Interviewer: What is the target, and where does the binder sit?

Designer: It is an RNase A-like domain-containing protein from Geobacillus stearothermophilus, possibly just one domain of it. The site is a sheet surface bordered by loops and both ends of the chain. Every structure and shift in binding here comes from computation, not measurement.

Interviewer: The target sequence is MAKHVAQTDNDLIKRANGKEKSDATSYTNKNTAISVIDKTIKQNAEDIANWLLNTDIDTKTLLYTSKESIGKGVYRGEKNVHRDIRQAVTVLKRDPSAKEGFIILTSFPVLKWRGK

The starting 81-residue minibinder is DELEEIEEDAKEIAEDLGVSSSDIKKLLKELKKKYAKYEKEGLPDIEIEVKGYDFIVLFNNEKDSFLVFAVDKDGDPYMHV

The two are predicted to dock like this:
């Protein structure tokens, strides 16, 4: 999570041009990340319960769409910073030891979708 | 087509992570199988575990689009677009 919260433009540029060859994104700040994750879980409570009770799938991936910017990112191999990201992905992982039955494996703003 | 684009993205990510050609072949075979099931049943995502990575295809029906990414055991995501 630290890699995806309150990162500077330089942090993102370095990550996007590093060895891992991956897009780099960040939530604006910690409060934004917490708010997005909380809203994501609340909006999907029925789907999460169904996943936990009726499947044995290890992870659950959730999409959140905001009406406002939640973060910024740099496309792999580029230095241009995209500052108006409004969608985020949160991946839950099944964890029987956790109070809710899962933990948050990762959460990050989505820079670009593939397709139309 | 959509499956071909998904397979291209998954393969590129797996290669960059150092996943062997043999395991990439298994990944793509399983992906094709699960994509066929997704088309019939309309499930919102696909997950395949390969060599400690979870490869995920997330469909965004509102934008008629998708995202392919991998997540390692530490929760670090890897994506290309």

We begin with D64G/V81S. Binder Asp64 lies against target Lys116, and binder Val81 against target Tyr75 and Lys112. What happens?

Designer: The variant is predicted to bind more tightly and becomes the running best. Gly64 only grazes the target, while Ser81 hydrogen-bonds to target Asp23 through both backbone and side chain. A small hydroxyl plausibly suits that acidic neighbor, though either change could be responsible.

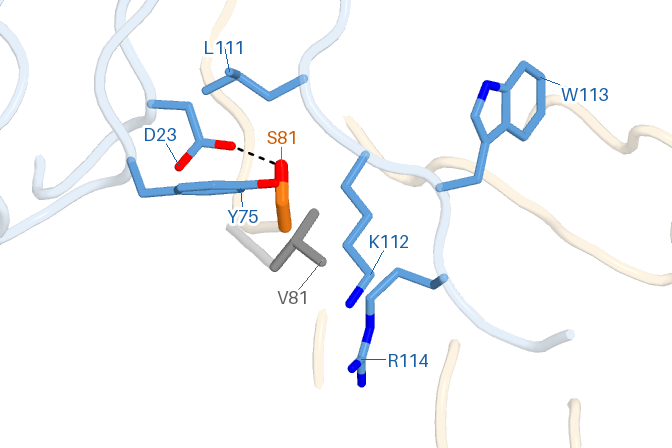
V81S near target Asp23, Tyr75 and Lys112, with the old side chain gray, the new one orange and target residues blue. These views use one predicted model apiece and draw its polar contacts as dashes; a bond that most other predictions lack is treated as absent in the text.

Interviewer: In D16E/D76S, binder Asp16 starts against target Lys21, and binder Asp76 in a salt bridge with target Lys3.

Designer: Computed binding goes down. The longer Glu16 forms a salt bridge with target Arg76, but Ser76 offers Lys3 only a hydrogen bond. That trade may be a poor one, and some neighboring packing disappears too.

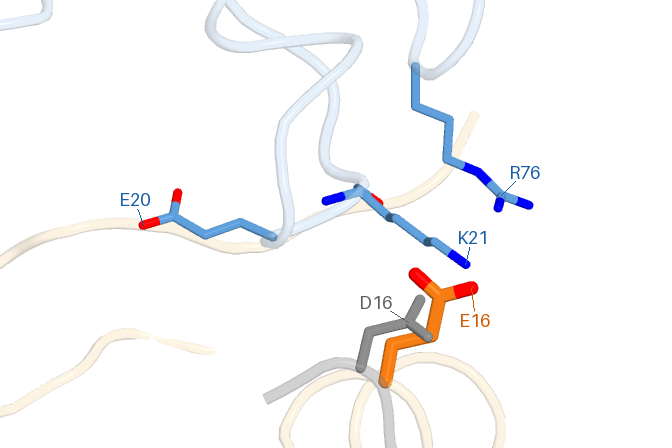
D16E with target Glu20, Lys21 and Arg76.

Interviewer: What about L17K/I56A? Binder Leu17 touches target Glu20, and binder Ile56 covers target Thr61 and Val91.

Designer: The modelled interaction gets much weaker. Lys17 hydrogen-bonds to the Glu20 backbone, while Ala56 hardly reaches Thr61. Removing nonpolar bulk, with nothing to replace it, is a likely cost.

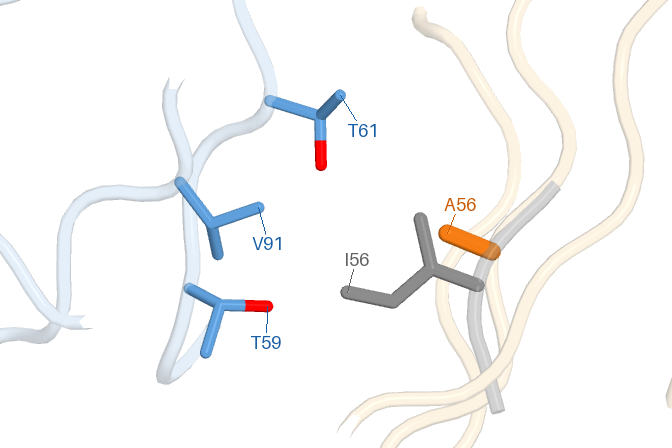
I56A with target Thr59, Thr61 and Val91.

Interviewer: Take N60M/F66Q. Binder Asn60 rests on target Trp113, and binder Phe66 lies along target Arg114, their backbones hydrogen-bonded.

Designer: This is predicted to impair binding severely. The binder shifts, and neither new residue keeps a stable contact. Glutamine has the same backbone groups, so the ring may have helped position them, though Met60 could also be the cause.

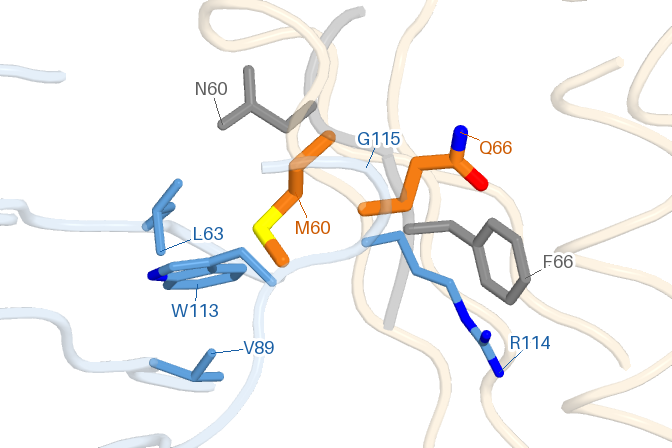
F66Q/N60M with target Leu63, Trp113 and Arg114.

Interviewer: And K63M/S65T? Binder Lys63 just brushes target Lys116, while binder Ser65 contacts target Trp113.

Designer: The pair is computed to be unfavorable. Met63 remains peripheral, and Thr65 touches both Trp113 and target Arg114. Those contacts don't explain the result, although binder residues 80 and 81 lose hydrogen bonds farther away.

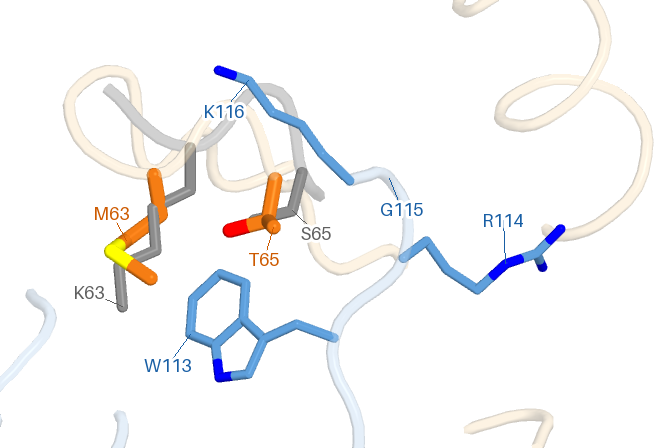
S65T/K63M with target Trp113, Arg114 and Lys116.

Interviewer: In D45E/S81D, binder Asp45 initially skims target Lys60 and Thr61. Binder Ser81 bonds to target Asp23 and touches target Tyr75.

Designer: Computed binding goes down sharply. Glu45 gains hydrogen bonds to Thr61, but Asp81 loses those to Asp23. Repulsion between the two carboxylates is a plausible reason.

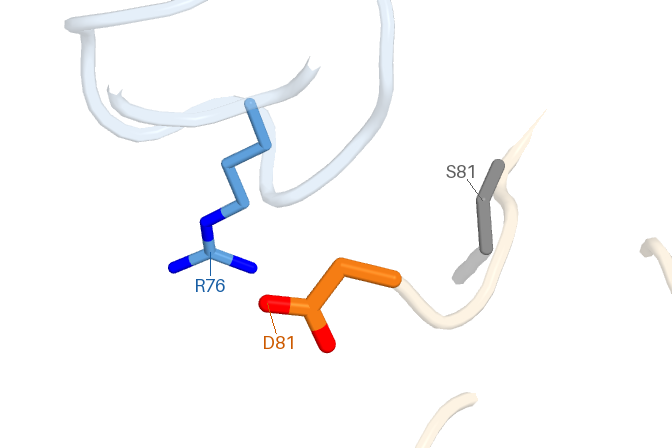
S81D near target Arg76, with the old binder laid onto the new pose.

Interviewer: How does L58T/S65D fare? Binder Leu58 and Ser65 both touch target Trp113, and the leucine also meets target Thr61.

Designer: It is predicted to bind far more weakly, and its placement is too uncertain to read contacts. Shrinking a hydrophobic residue and adding a charge beside the tryptophan could each be costly.

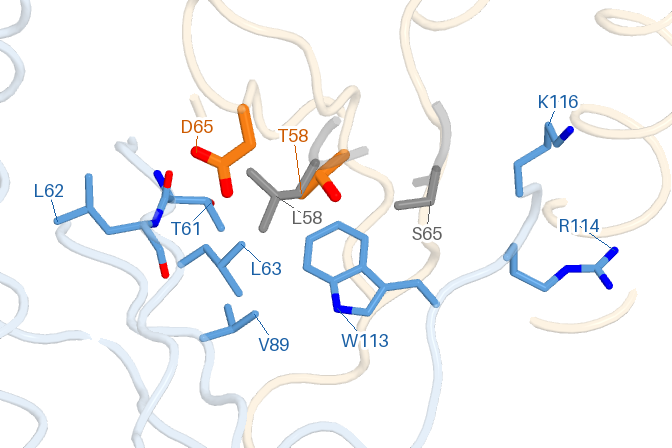
L58T/S65D laid onto the earlier design's pose, near target Thr61, Val89 and Trp113.

Interviewer: Consider F66Y/P77A. Binder Phe66 pairs with target Arg114, and binder Pro77 sits against target His4 and Phe108.

Designer: The modelled interaction gets much stronger, making this the running best. Tyr66 keeps the Arg114 backbone pairing and extends to target Gly115. Ala77 stays on Phe108 and makes a backbone hydrogen bond to His4, while binder Asp74 and Gly75 pair with the backbone of target Met1. Replacing proline frees a backbone NH, which may help this strand engage, but the credit cannot be divided.

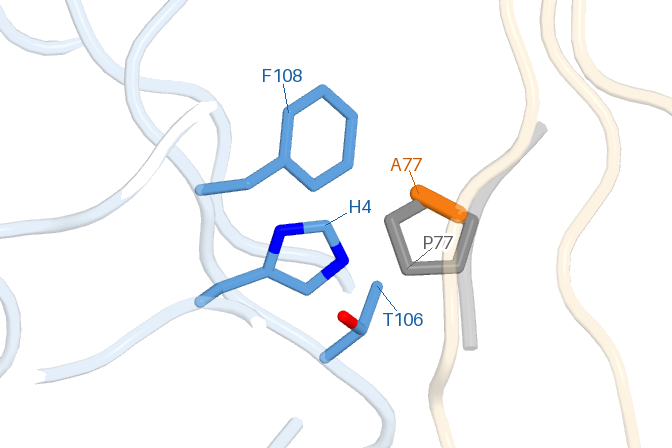
P77A with target His4, Thr106 and Phe108.

Interviewer: What of I56Q/L58Q? Both binder residues contact target Thr61, with Ile56 also on target Val91 and Leu58 on target Trp113.

Designer: It is computed to be highly unfavorable, with no reliable binding arrangement. Glutamine amides need hydrogen-bond partners, which this largely nonpolar surface probably cannot supply.

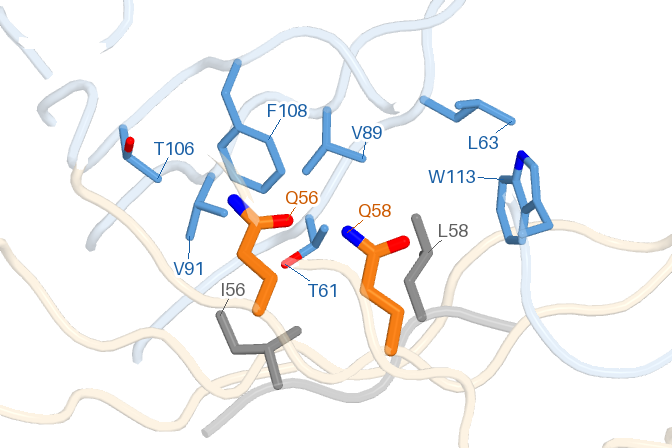
L58Q/I56Q laid onto the earlier design's pose, near target Thr61, Val91 and Trp113.

Interviewer: Now E47S/L58F. Binder Glu47 touches target Thr59, and binder Leu58 lies between target Thr61 and Trp113.

Designer: This is predicted to improve binding, and it takes over as the running best. Ser47 stays on Thr59, while Phe58 keeps the leucine's partners and adds target Leu63 and Val89. Binder Asp45 gains a hydrogen bond to Thr59, although binder Ile56 leaves Thr61 and target Val91. The ring probably fills the patch better, and the smaller serine may also contribute.

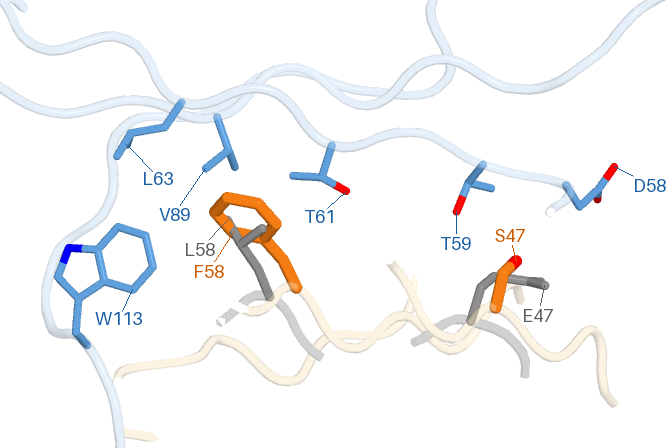
L58F/E47S with target Thr59, Thr61, Leu63, Val89 and Trp113.

Interviewer: For Y66L/A77D, binder Tyr66 starts along target Arg114 and Gly115. Binder Ala77 touches target Phe108, its backbone bonded to target His4 and Arg15.

Designer: The modelled interaction gets weaker. Leu66 retains Arg114 but loses Gly115. Asp77 bonds to His4, but the former backbone bonds are gone. Less coverage at 66, or a charge against Phe108, could account for it.

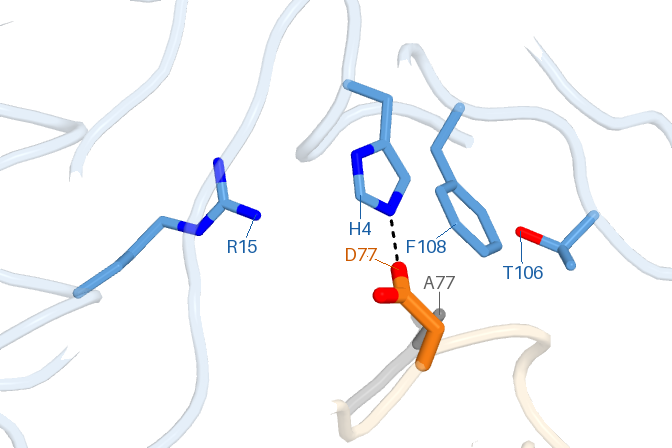
A77D with target His4, Arg15 and Phe108.

Interviewer: And D45E/F58H? Binder Asp45 bonds to target Thr59 and Thr61, and binder Phe58 spans target Thr61, Leu63, Val89 and Trp113.

Designer: Computed binding stays about level, so the running best stands. Glu45 preserves the threonine bonds and reaches target Ile57, while His58 keeps only Thr61 and Trp113. A flat ring may be enough there, or the changes may offset each other.

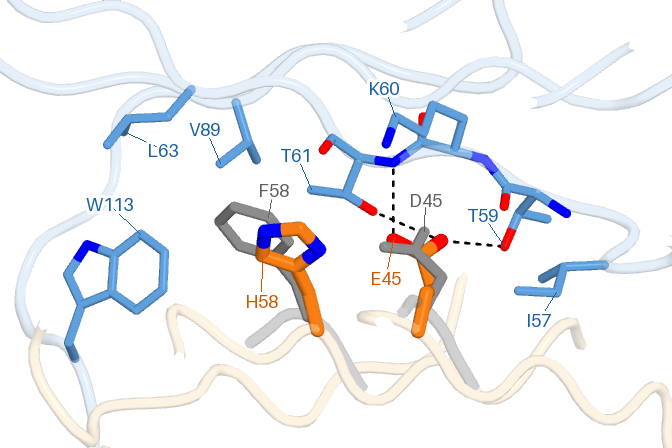
D45E/F58H with target Thr59, Thr61 and Trp113.

Interviewer: F58V/V71L replaces that same phenylalanine, along with binder Val71, which rests on target Leu105 and Thr106.

Designer: The variant is predicted to bind more weakly. Leu71 adds target Val91, but Val58 misses target Val89, and binder Asp45 loses target Thr59. Extra bulk at 71 apparently does not make up for the missing ring.

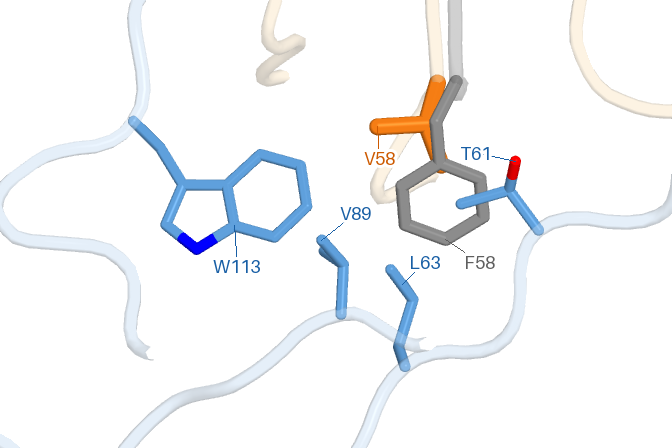
F58V with target Thr61, Leu63, Val89 and Trp113.

Interviewer: What about F58L/A77S? Binder Phe58 covers the patch by target Trp113, and binder Ala77 has its backbone bonds to target His4 and Arg15.

Designer: Computed binding goes down. Leu58 loses target Leu63 and Val89. Ser77 hydrogen-bonds to His4 and touches target Phe108, without the earlier backbone bonds. This fits a preference for a ring at 58, though the serine may share the cost.

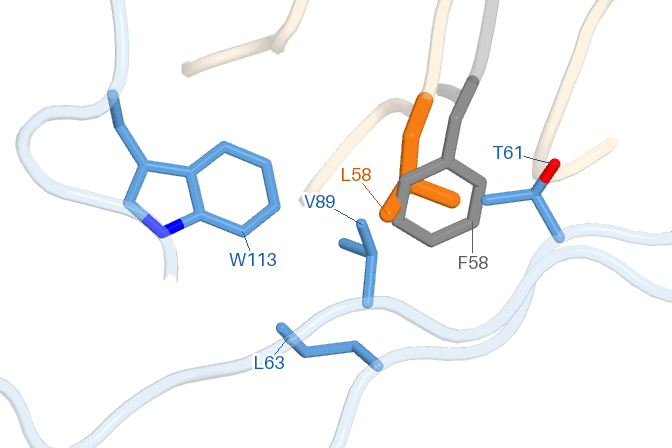
F58L with target Thr61, Leu63, Val89 and Trp113.

Interviewer: In E49K/L67K, binder Glu49 starts at the fringe of target Lys93, and binder Leu67 against target Val89, Val110 and Trp113.

Designer: Predicted binding is essentially unchanged, and neither change is kept. Lys49 brings a like charge near Lys93. Lys67 loses Val89 but keeps Val110 and Trp113, and bonds to the backbone of target Lys112. Its hydrocarbon stem seems able to stand in for leucine while its tip finds a polar partner.

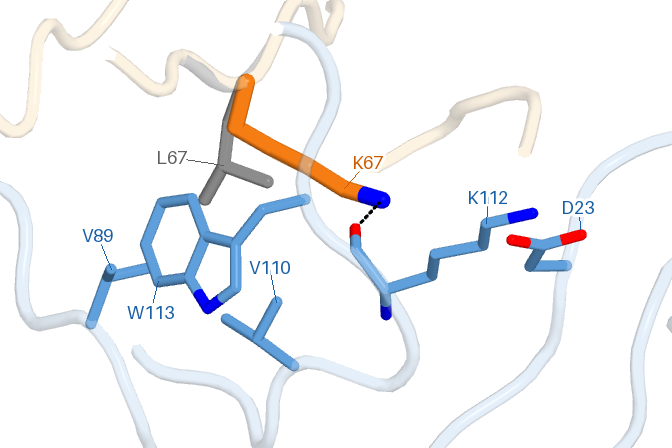
L67K with target Val89, Val110, Lys112 and Trp113.

Interviewer: Then D45E/M79F. Binder Asp45 holds target Thr59 and Thr61. Binder Met79 touches target Asp23 and Phe108, with backbone bonds to target Ser22 and Asp23.

Designer: The modelled interaction is about as strong as before, leaving the running best in place. Both residues preserve those contacts, and Phe79 adds target Thr25. With glutamate again tolerated at 45, S81D looks the likelier cause of the earlier D45E/S81D drop.

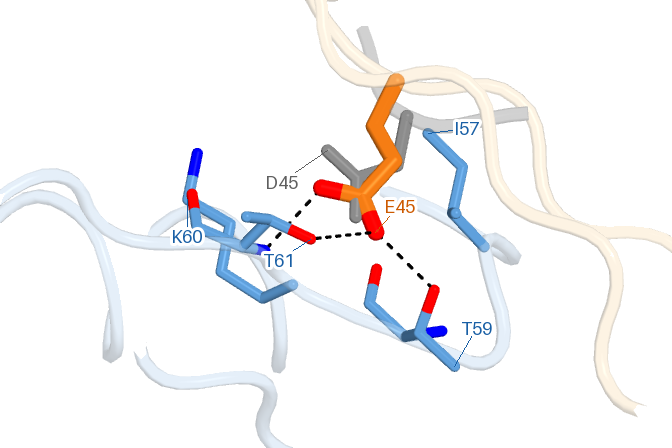
D45E with target Ile57, Thr59, Lys60 and Thr61.

Interviewer: How about N60Y/Y66H? Binder Asn60 contacts target Trp113, and binder Tyr66 contacts target Arg114 and Gly115.

Designer: It is predicted to impair binding greatly, and no dependable pose emerges. Tyrosine might crowd position 60, or histidine might be too small and polar at 66.

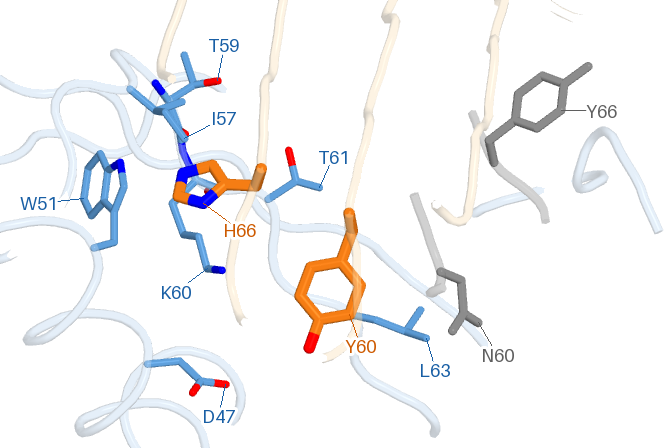
N60Y/Y66H laid onto the earlier design's pose, with target Thr59, Thr61 and Leu63.

Interviewer: And G64Q/Y66H? It replaces the same tyrosine, plus binder Gly64, which lightly touches target Arg114, Gly115 and Lys116.

Designer: Computed binding goes down steeply, again without a trustworthy placement. The shared Y66H is the natural suspect, though it never appears alone, and losing glycine's flexibility could matter too.

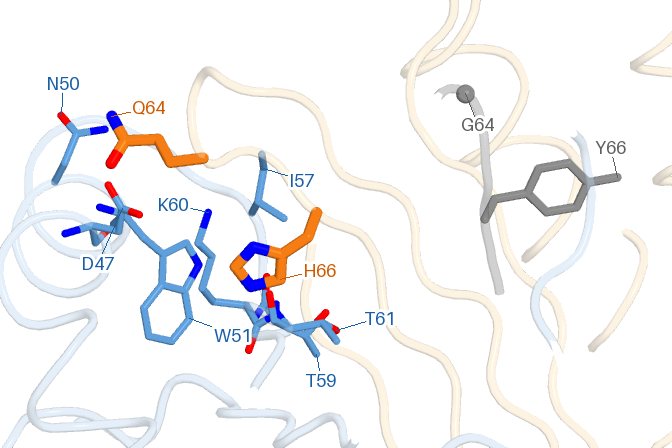
Y66H/G64Q laid onto the earlier design's pose, with target Ile57, Thr59 and Thr61.

Interviewer: In F58L/L67F, binder Phe58 and Leu67 both start on target Val89 and Trp113. Phe58 also meets target Thr61 and Leu63, and Leu67 target Val110.

Designer: The swap is computed to be unfavorable. Phe67 gains target Phe108, but neither residue now reaches Val89, and Leu58 also loses Leu63. A ring on the neighboring strand seemingly cannot replace the one at 58.

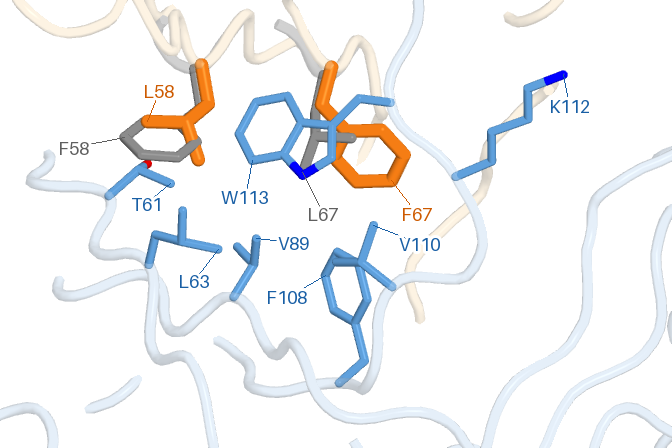
L67F/F58L with target Leu63, Val89, Phe108 and Trp113.

Interviewer: Which design comes out best overall?

Designer: The one carrying E47S/L58F/D64G/F66Y/P77A/V81S. It is predicted to bind much more tightly than the start, with a confidently modelled interface.

Its sequence is DELEEIEEDAKEIAEDLGVSSSDIKKLLKELKKKYAKYEKEGLPDISIEVKGYDFIVFFNNEKGSYLVFAVDKDGDAYMHS

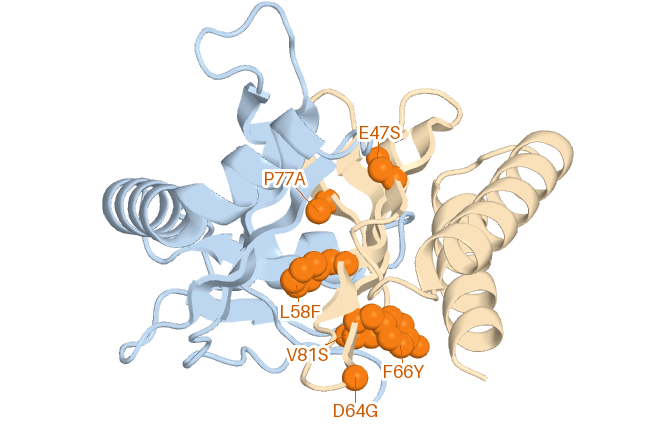
The whole final complex, with the target pale blue, the binder pale orange and side chains that differ from the start as orange spheres.

Interviewer: So what does this target want from a binder?

Designer: The changes came in pairs, so single-position preferences are inferences. The predictions favor a ring at binder position 58, with phenylalanine covering target Thr61, Leu63, Val89 and Trp113, and nonpolar support from binder Ile56, Phe69 and Val71. At 66 they favor tyrosine or phenylalanine, its backbone paired with target Arg114.

Around that center, they favor alanine at binder 77, bonding through its backbone to target His4 and Arg15, and serine at 81 beside target Asp23. Binder 45 accepts either acidic residue against target Thr59 and Thr61, 67 tolerates lysine as well as leucine, and 79 takes methionine or phenylalanine. Small residues at 47 and 64 accompany predicted gains.

They disfavor shrinking binder 56, putting small or flexible polar side chains at 58, using histidine, glutamine or leucine at 66, enlarging Asn60, and placing acids at 65, 77 or 81.